# Side-chain substitutions in a nanobody designed against a Bacteroidota toxin

A tryptophan is the most distinctive residue of the site considered here, on a toxin from Bacteroidota. It belongs to a largely helical surface that mixes nonpolar side chains with aspartates and glutamates. The binder is a 122-residue nanobody (VHH). All structures and outcomes below come from computation, and none is an experimental measurement.

Target sequence: MPKYDFLISIKAKEDLQRIWEYTFENWSENQADDYYLSIVNKIEQICDHPFSGIDCDFIRAGYRKAWIKSHVIFYRLASNHTIEIIRILHQKQDVNPDLFL

Starting nanobody sequence: QVQLQESGGGLVQAGGSLRLSCAASGRTSSIYAIGWFRQAPGKEREFVAAVYMGIDVTYNADSVKGRFTISRDNAKNTVSLQMNSLKPEDTAVYYCAAARGRPRDLESYDYWGQGTQVTVSS

Backbone model:
Amino acid sequence: MPKYDFLISIKAKEDLQRIWEYTFENWSENQADDYYLSIVNKIEQICDHPFSGIDCDFIRAGYRKAWIKSHVIFYRLASNHTIEIIRILHQKQDVNPDLFL
Amino acid sequence: QVQLQESGGGLVQAGGSLRLSCAASGRTSSIYAIGWFRQAPGKEREFVAAVYMGIDVTYNADSVKGRFTISRDNAKNTVSLQMNSLKPEDTAVYYCAAARGRPRDLESYDYWGQGTQVTVSS
């Protein structure tokens, strides 16, 4: 089974940066590292099983989502065996289409 | 498979500066962080600095804070260590390494370069 690569969008990189900073400010450096690394590891799991996420047709056709700890990874399958990570949002955050522009 | 190659080492007088570079090749998309470690003769390898590849977060050992700056150039797949205000105590072989875990932890680093000698004379 061919392995998918991934690309992280500019918005998703900003999401990751904010998550690391928030965790560091509220808990510790070790917890920030562990939390960030758990998200990156989940992205690799998605690359191993690209269809494991749930369809997000209400946002945009082709988008899928998957959970890791308190966050939701929104992604799509792009051409050439590539996963594009669109956003990484807190599970309690209200989701609207503007977050995906 | 990831390959790492250091460059930029050499001899410099105390108070001087050097810039080390680490060129990464192979399957670099699987690397979470790149770090620099150093080892003086008879001593254990110690952490110097690291940077995540996916976010703008860097780490520096207390002994080098304010003097060393790590940066990355994703377009060239390189990570650099700017070393200013060098002291004789900074003399060591400097190793570039790639991690899939916490950047400060030696055990997180699966790929290592061959090392480059830095010698700081008094």

Residues are numbered sequentially along each chain, without an antibody numbering scheme. In the starting model, the nanobody's CDR2 loop meets the target's tryptophan, W20, and its neighbors L16, Q17 and Y36. CDR1 reaches the target's D5, L37, V40 and E44, while the CDR3 arginines R100, R102 and R104 pair with the target's E44, D34 and E29, respectively. Each variant is made from the running best and compared with it.

## CDR2 beside the target's Q17 and Y36

The first variant changes D to P at position 56 in CDR2, and predicted binding is essentially unchanged. The binder's D56 hydrogen-bonds through its backbone to the target's Q17. Proline, which has no backbone NH, rests against Q17 instead, and the binder's Y59 gains contact with the target's W20. The exchange appears to be roughly even, and the starting design remains the running best.

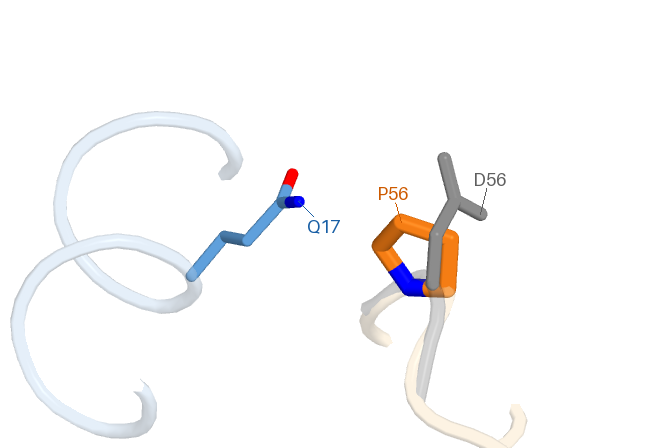
D to P at position 56 beside the target's Q17, with the old side chain in gray, the new one in orange and target residues in blue. These views use one predicted model apiece and draw its polar contacts as dashes; the text goes by what most predictions agree on, which may be fewer bonds.

Combining I to M at position 34 in CDR1 with D to P at position 56 is expected to hurt. Neither isoleucine nor methionine at 34 keeps a lasting contact with the target, but the nanobody docks differently, and P56 lies against the target's Y36 in place of the backbone bond to Q17. Since the proline alone is tolerated, the methionine or the pairing of the two may be responsible, although the contacts do not show how. The pair is dropped.

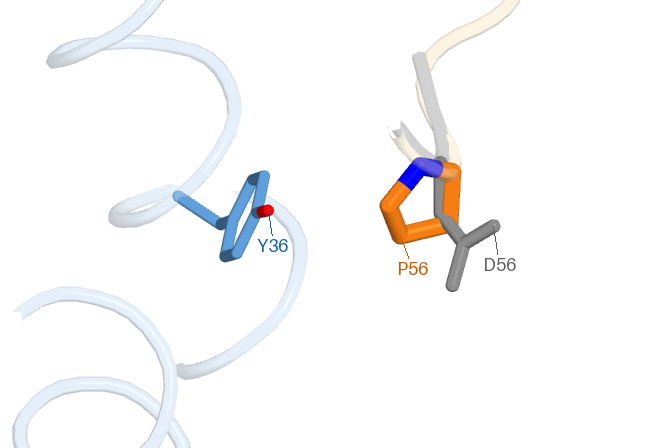
D to P at position 56 with the target's Y36, the old binder superimposed on the new pose.

With G to L at position 54 in CDR2, the prediction stays about level. Glycine only grazes the target's K13 and Y36, whereas leucine reaches the nonpolar group of F6, I8, L16 and Y36 and forms a backbone hydrogen bond to Y36. In CDR1, R27 gains a hydrogen bond to the backbone of the target's Y4, and S29 engages D5 and F6. Leucine suits such surroundings chemically, yet the added contacts bring no clear gain in this design, and the substitution is not kept.

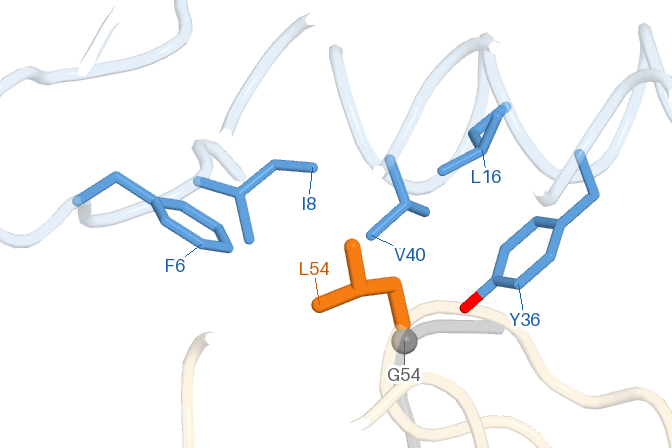
G to L at position 54 among the target's F6, I8, L16, Y36 and V40.

## CDR1, CDR3 and the target's acidic residues

Changing Y to G at position 32 in CDR1 is predicted to be severely damaging. The tyrosine lies across the target's L37, V40 and E44 and hydrogen-bonds to E44. With glycine, the model cannot place the nanobody reliably, so there are no new contacts to describe. Glycine removes the whole ring and makes the backbone more flexible, and either effect could unsettle this part of the interface. Y32 stays.

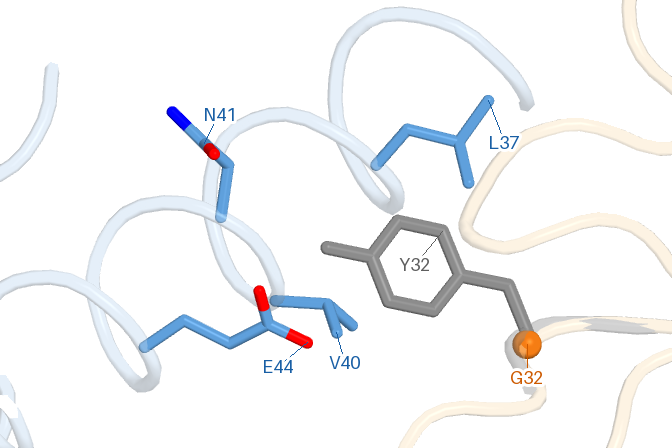
Y to G at position 32 with the target's L37, V40, N41 and E44, the variant superimposed on the earlier design's pose.

The variant with R to F at position 104 in CDR3 comes out far behind in the prediction. The arginine forms a salt bridge with the target's E29, while phenylalanine finds no stable partner on the target. The hydrogen bond from the binder's Y32 to the target's E44 also disappears. An uncharged ring cannot complement a carboxylate as arginine does, which probably accounts for the loss, and the substitution is discarded.

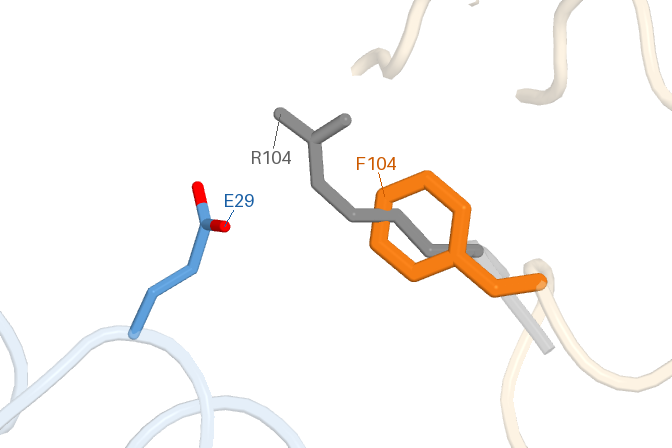
R to F at position 104 near the target's E29.

Predicted binding is much weaker when R to W at position 27 in CDR1 accompanies G to Q at position 101 in CDR3. In the running best, R27 forms a salt bridge with the target's D5, and G101 just brushes L37. The variant has no dependable docked structure. Tryptophan removes a charge, and glutamine adds bulk where the loop may have little room, but the two effects cannot be separated. Neither substitution is carried forward.

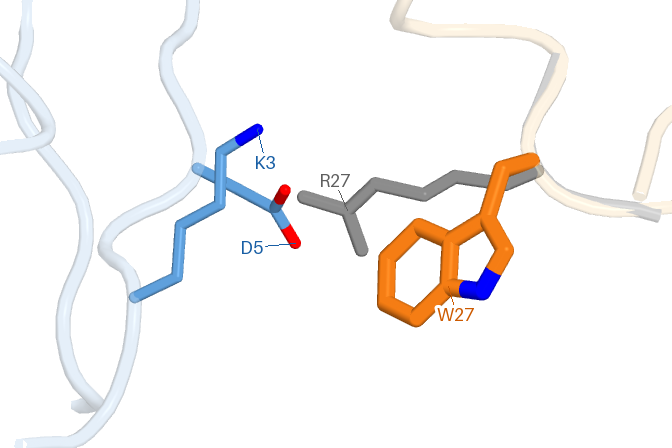
R to W at position 27 with the target's K3 and D5, the variant superimposed on the earlier design's pose.

Substituting R to P at position 104 is expected to hurt greatly. Proline cannot reproduce the salt bridge to the target's E29, and the model no longer settles on a trustworthy complex. Its ring may also distort CDR3, but the failure of phenylalanine suggests a shared cause in the missing positive side chain. The running best is still the starting design.

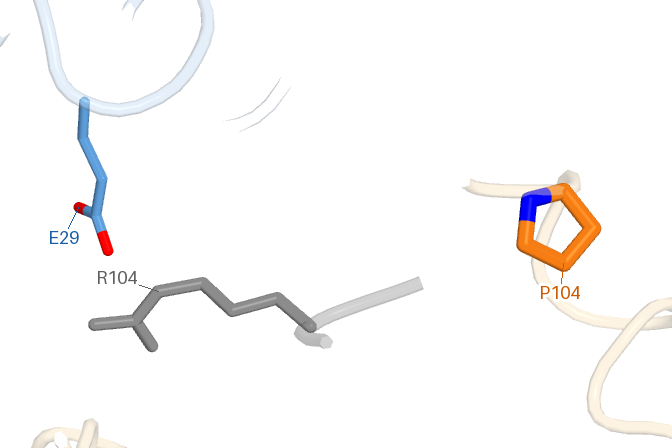
R to P at position 104 with the target's E29, the variant superimposed on the earlier design's pose.

## The surface around the target's L37 and F6

A variant carrying Y to W at position 52 and D to P at position 56, both in CDR2, comes out ahead in the prediction. The binder's Y52 hydrogen-bonds to the target's D33 and touches Y36. Tryptophan gives up that bond but spreads its larger ring over D33, Y36 and L37, while P56 again trades the backbone bond to Q17 for a nonpolar contact. Elsewhere, the binder's Y32 gains a hydrogen bond to the target's N41, and Y59 both leans on and hydrogen-bonds to W20.

Because the proline alone changes little, the broader coverage by tryptophan is the likelier source of the gain, though the two may cooperate. Both substitutions enter the running best.

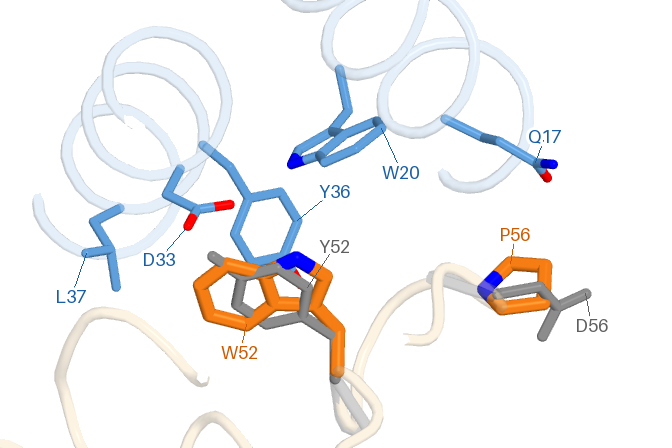
Y to W at position 52 and D to P at position 56 with the target's Q17, W20, D33, Y36 and L37.

The substitution of Y to F at position 32 is predicted to be tolerated, with no clear gain. Phenylalanine keeps the ring contacts with the target's L37, V40 and E44 but lacks the hydroxyl that bonds to N41 and E44. The binder's R27 also comes close to the like-charged K3 of the target. Set beside the glycine result, this suggests that the ring matters much more than its hydrogen bonds. The running best retains tyrosine.

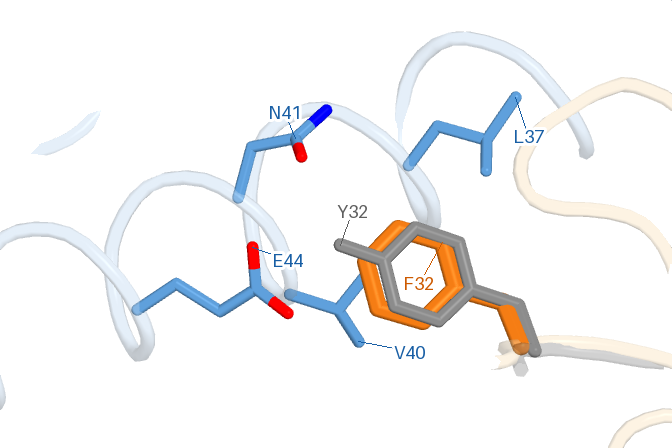
Y to F at position 32 against the target's L37, V40, N41 and E44.

Together, S to R at position 29 in CDR1 and R to N at position 102 in CDR3 leave predicted binding far weaker. Serine 29 scarcely reaches the target's E44, whereas arginine there forms salt bridges with E44 and D48, touches F6 and hydrogen-bonds to the backbone of Y4. At 102, the contact with the target's N30 and the salt bridge to D34 give way to faint contacts with D33, D34 and L37. The binder's G54 gains a backbone bond to Y36, but Y32 loses its bond to E44 and Y59 lets go of W20.

The shorter, neutral asparagine may cost more than the new arginine supplies, or that arginine may itself strain the fit. Neither is tested alone, and both are dropped.

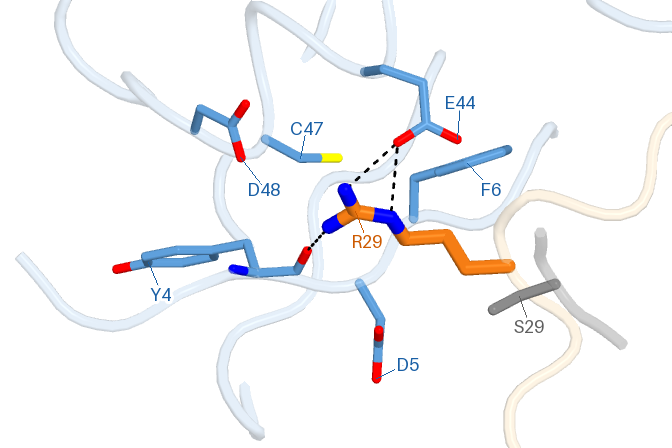
S to R at position 29 with the target's Y4, D5, F6, E44, C47 and D48.

Introduced into the design that carries W52 and P56, G to L at position 54 is predicted to be advantageous. In place of glycine's marginal contacts with the target's K13 and Y36, leucine nestles against L16 on a helix and the strand residues F6 and I8. Covering this nonpolar patch plausibly explains the gain. The same substitution is neutral in the starting design, so its value seems to depend on the neighboring CDR2 residues, which may position it differently. L54 joins the running best.

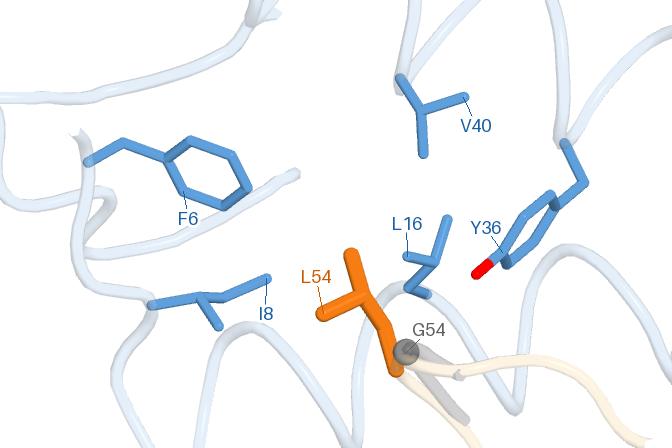
G to L at position 54 with the target's F6, I8, L16, Y36 and V40.

## CDR3 and the scaffold near the loops

Pairing R to L at position 102 with P to H at position 103 in CDR3 is predicted to be damaging. Leucine contacts the target's L37 but abandons N30 and the salt bridge to D34. Histidine, like the proline before it, only skims D33. The binder's R27 and S29 gain polar contacts with the target's D5, and L54 gains a backbone bond to Y36, while Y59 loses its hold on W20 and R104 fits less closely against E29. Leaving D34 without its partner is a plausible cause, but removing the proline could also loosen the loop. The pair is not retained.

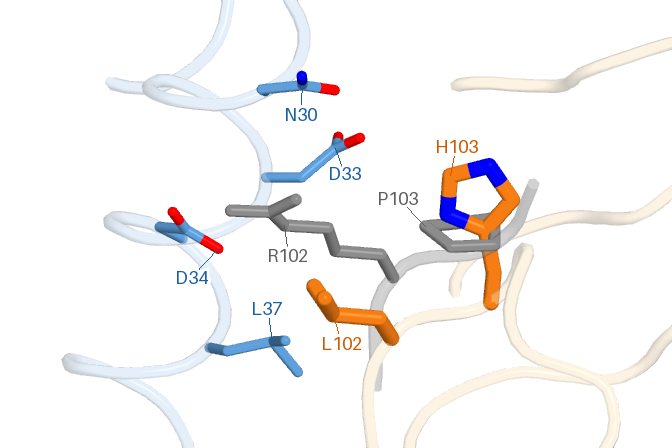
R to L at position 102 and P to H at position 103 with the target's N30, D33, D34 and L37.

For R to H at position 102, predicted binding is about the same. Histidine replaces the N30 contact and D34 salt bridge with a hydrogen bond to the target's D34 and a contact with L37. The binder's S29 and L54 gain hydrogen bonds to D5 and Y36, while Y59 and R104 sit less snugly against W20 and E29. Unlike the asparagine and leucine variants, this one still engages D34, suggesting that a hydrogen bond can stand in for the salt bridge. The running best keeps arginine.

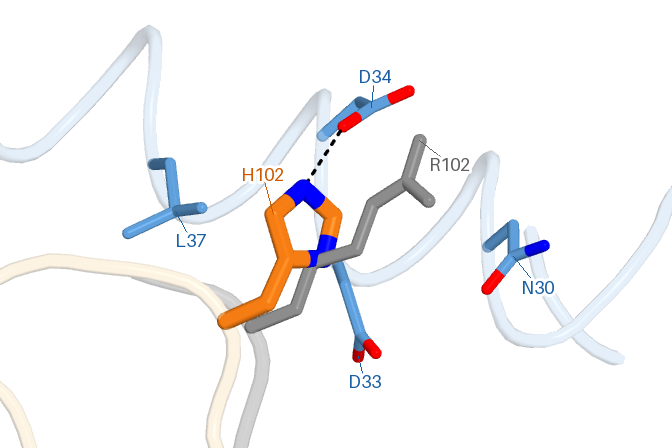
R to H at position 102 with the target's N30, D33, D34 and L37.

Making I to M at position 34 in CDR1 along with L to E at position 106 in CDR3 has no appreciable effect on the prediction. Neither position holds a persistent contact with the target before or after, consistent with the flat result. The methionine is evidently acceptable here, so its earlier setback with P56 probably depends on context. Neither substitution is adopted.

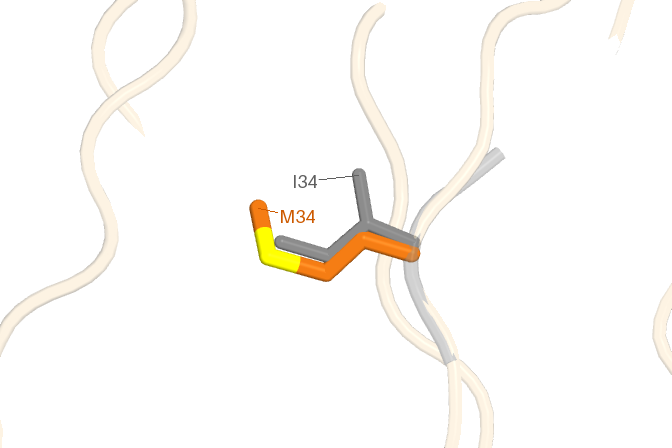
I to M at position 34, with no target residue close enough to be drawn.

## Contacts with the target's W20, D34 and Q17

Predicted binding is weaker with I to Q at position 55 in CDR2. Isoleucine fits among the target's L16, Q17, W20 and Y36. Glutamine keeps the other contacts but loses W20, and the binder's Y32 loses its hydrogen bond to the target's N41. A polar amide is probably a poorer match than a branched hydrocarbon for this largely nonpolar setting, and I55 is retained.

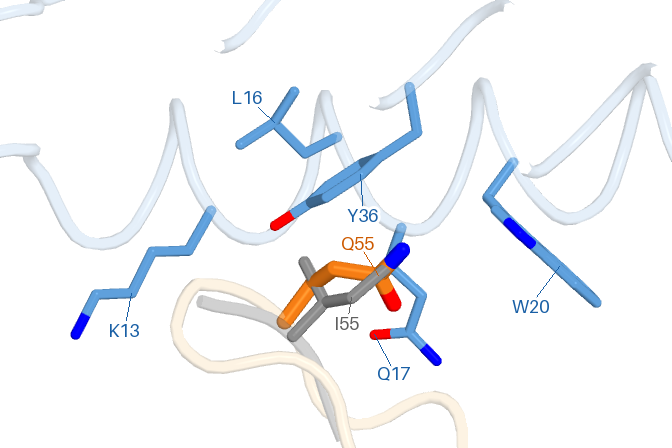
I to Q at position 55 among the target's K13, L16, Q17, W20 and Y36.

Exchanging R to K at position 102 is predicted to be neutral. Lysine preserves the salt bridge with the target's D34, hydrogen-bonds to N30 where arginine simply rests on it, and also touches D33. This supports the inference that pairing with D34 matters more than the exact side chain. The running best is unchanged.

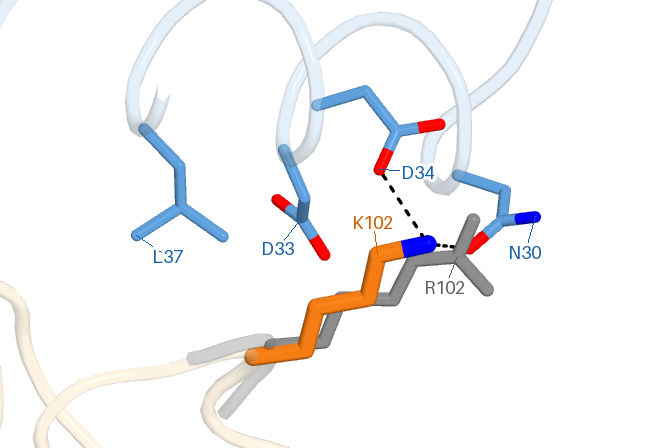
R to K at position 102 with the target's N30, D33, D34 and L37.

The variant with P to R at position 56 comes out level in the prediction. Proline's contact with the target's Q17 is replaced by a backbone hydrogen bond, as seen with the original aspartate. Acidic, cyclic and basic residues all perform similarly in single substitutions here, so the side chain appears to contribute little directly. P56 stays.

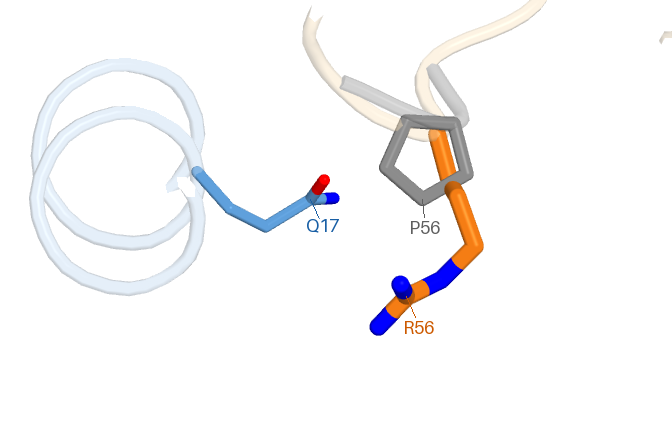
P to R at position 56 beside the target's Q17.

## The complex and the target's preferences

The best design overall carries Y to W at position 52, G to L at position 54 and D to P at position 56, all in CDR2. Its predicted binding is much stronger than that of the starting design, and its interface is modelled with confidence.

Final nanobody sequence: QVQLQESGGGLVQAGGSLRLSCAASGRTSSIYAIGWFRQAPGKEREFVAAVWMLIPVTYNADSVKGRFTISRDNAKNTVSLQMNSLKPEDTAVYYCAAARGRPRDLESYDYWGQGTQVTVSS

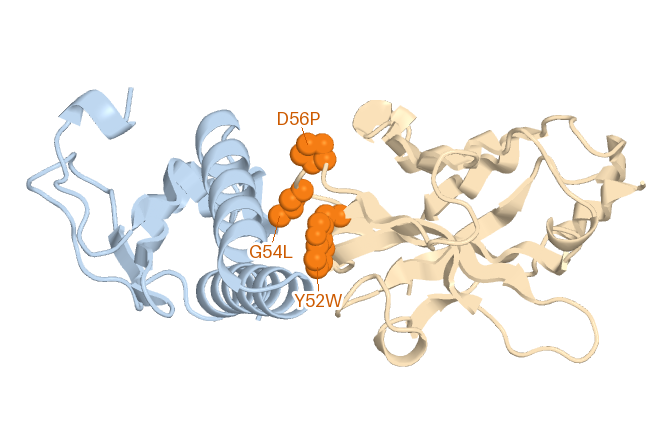
The whole final complex, with the target in pale blue, the binder in pale orange and the side chains that differ from the start as orange spheres.

The predictions favor a binder that covers the target's nonpolar surface while pairing with its acidic residues. In CDR2, this means a large aromatic residue at 52 over the target's D33, Y36 and L37, a leucine at 54 against F6, I8 and L16 when W52 and P56 are present, and a hydrophobic residue at 55 that reaches W20. Position 56 is permissive. In CDR1, position 32 calls for a ring over the target's L37, V40 and E44, with the hydroxyl optional.

In CDR3, the predictions favor arginine at 104 for the target's E29, and arginine, lysine or histidine at 102 to engage D34. The binder's R100 pairs with E44, V57 touches W20, and Y59 spans W20, E29 and D33, but none of these is varied, so their requirements remain unknown. The models argue against removing the ring at 32, putting a polar amide at 55 or giving up the salt bridge at 104, and less conclusively against leaving the target's D34 unpaired. New contacts at the edge of the site do not by themselves ensure stronger predicted binding.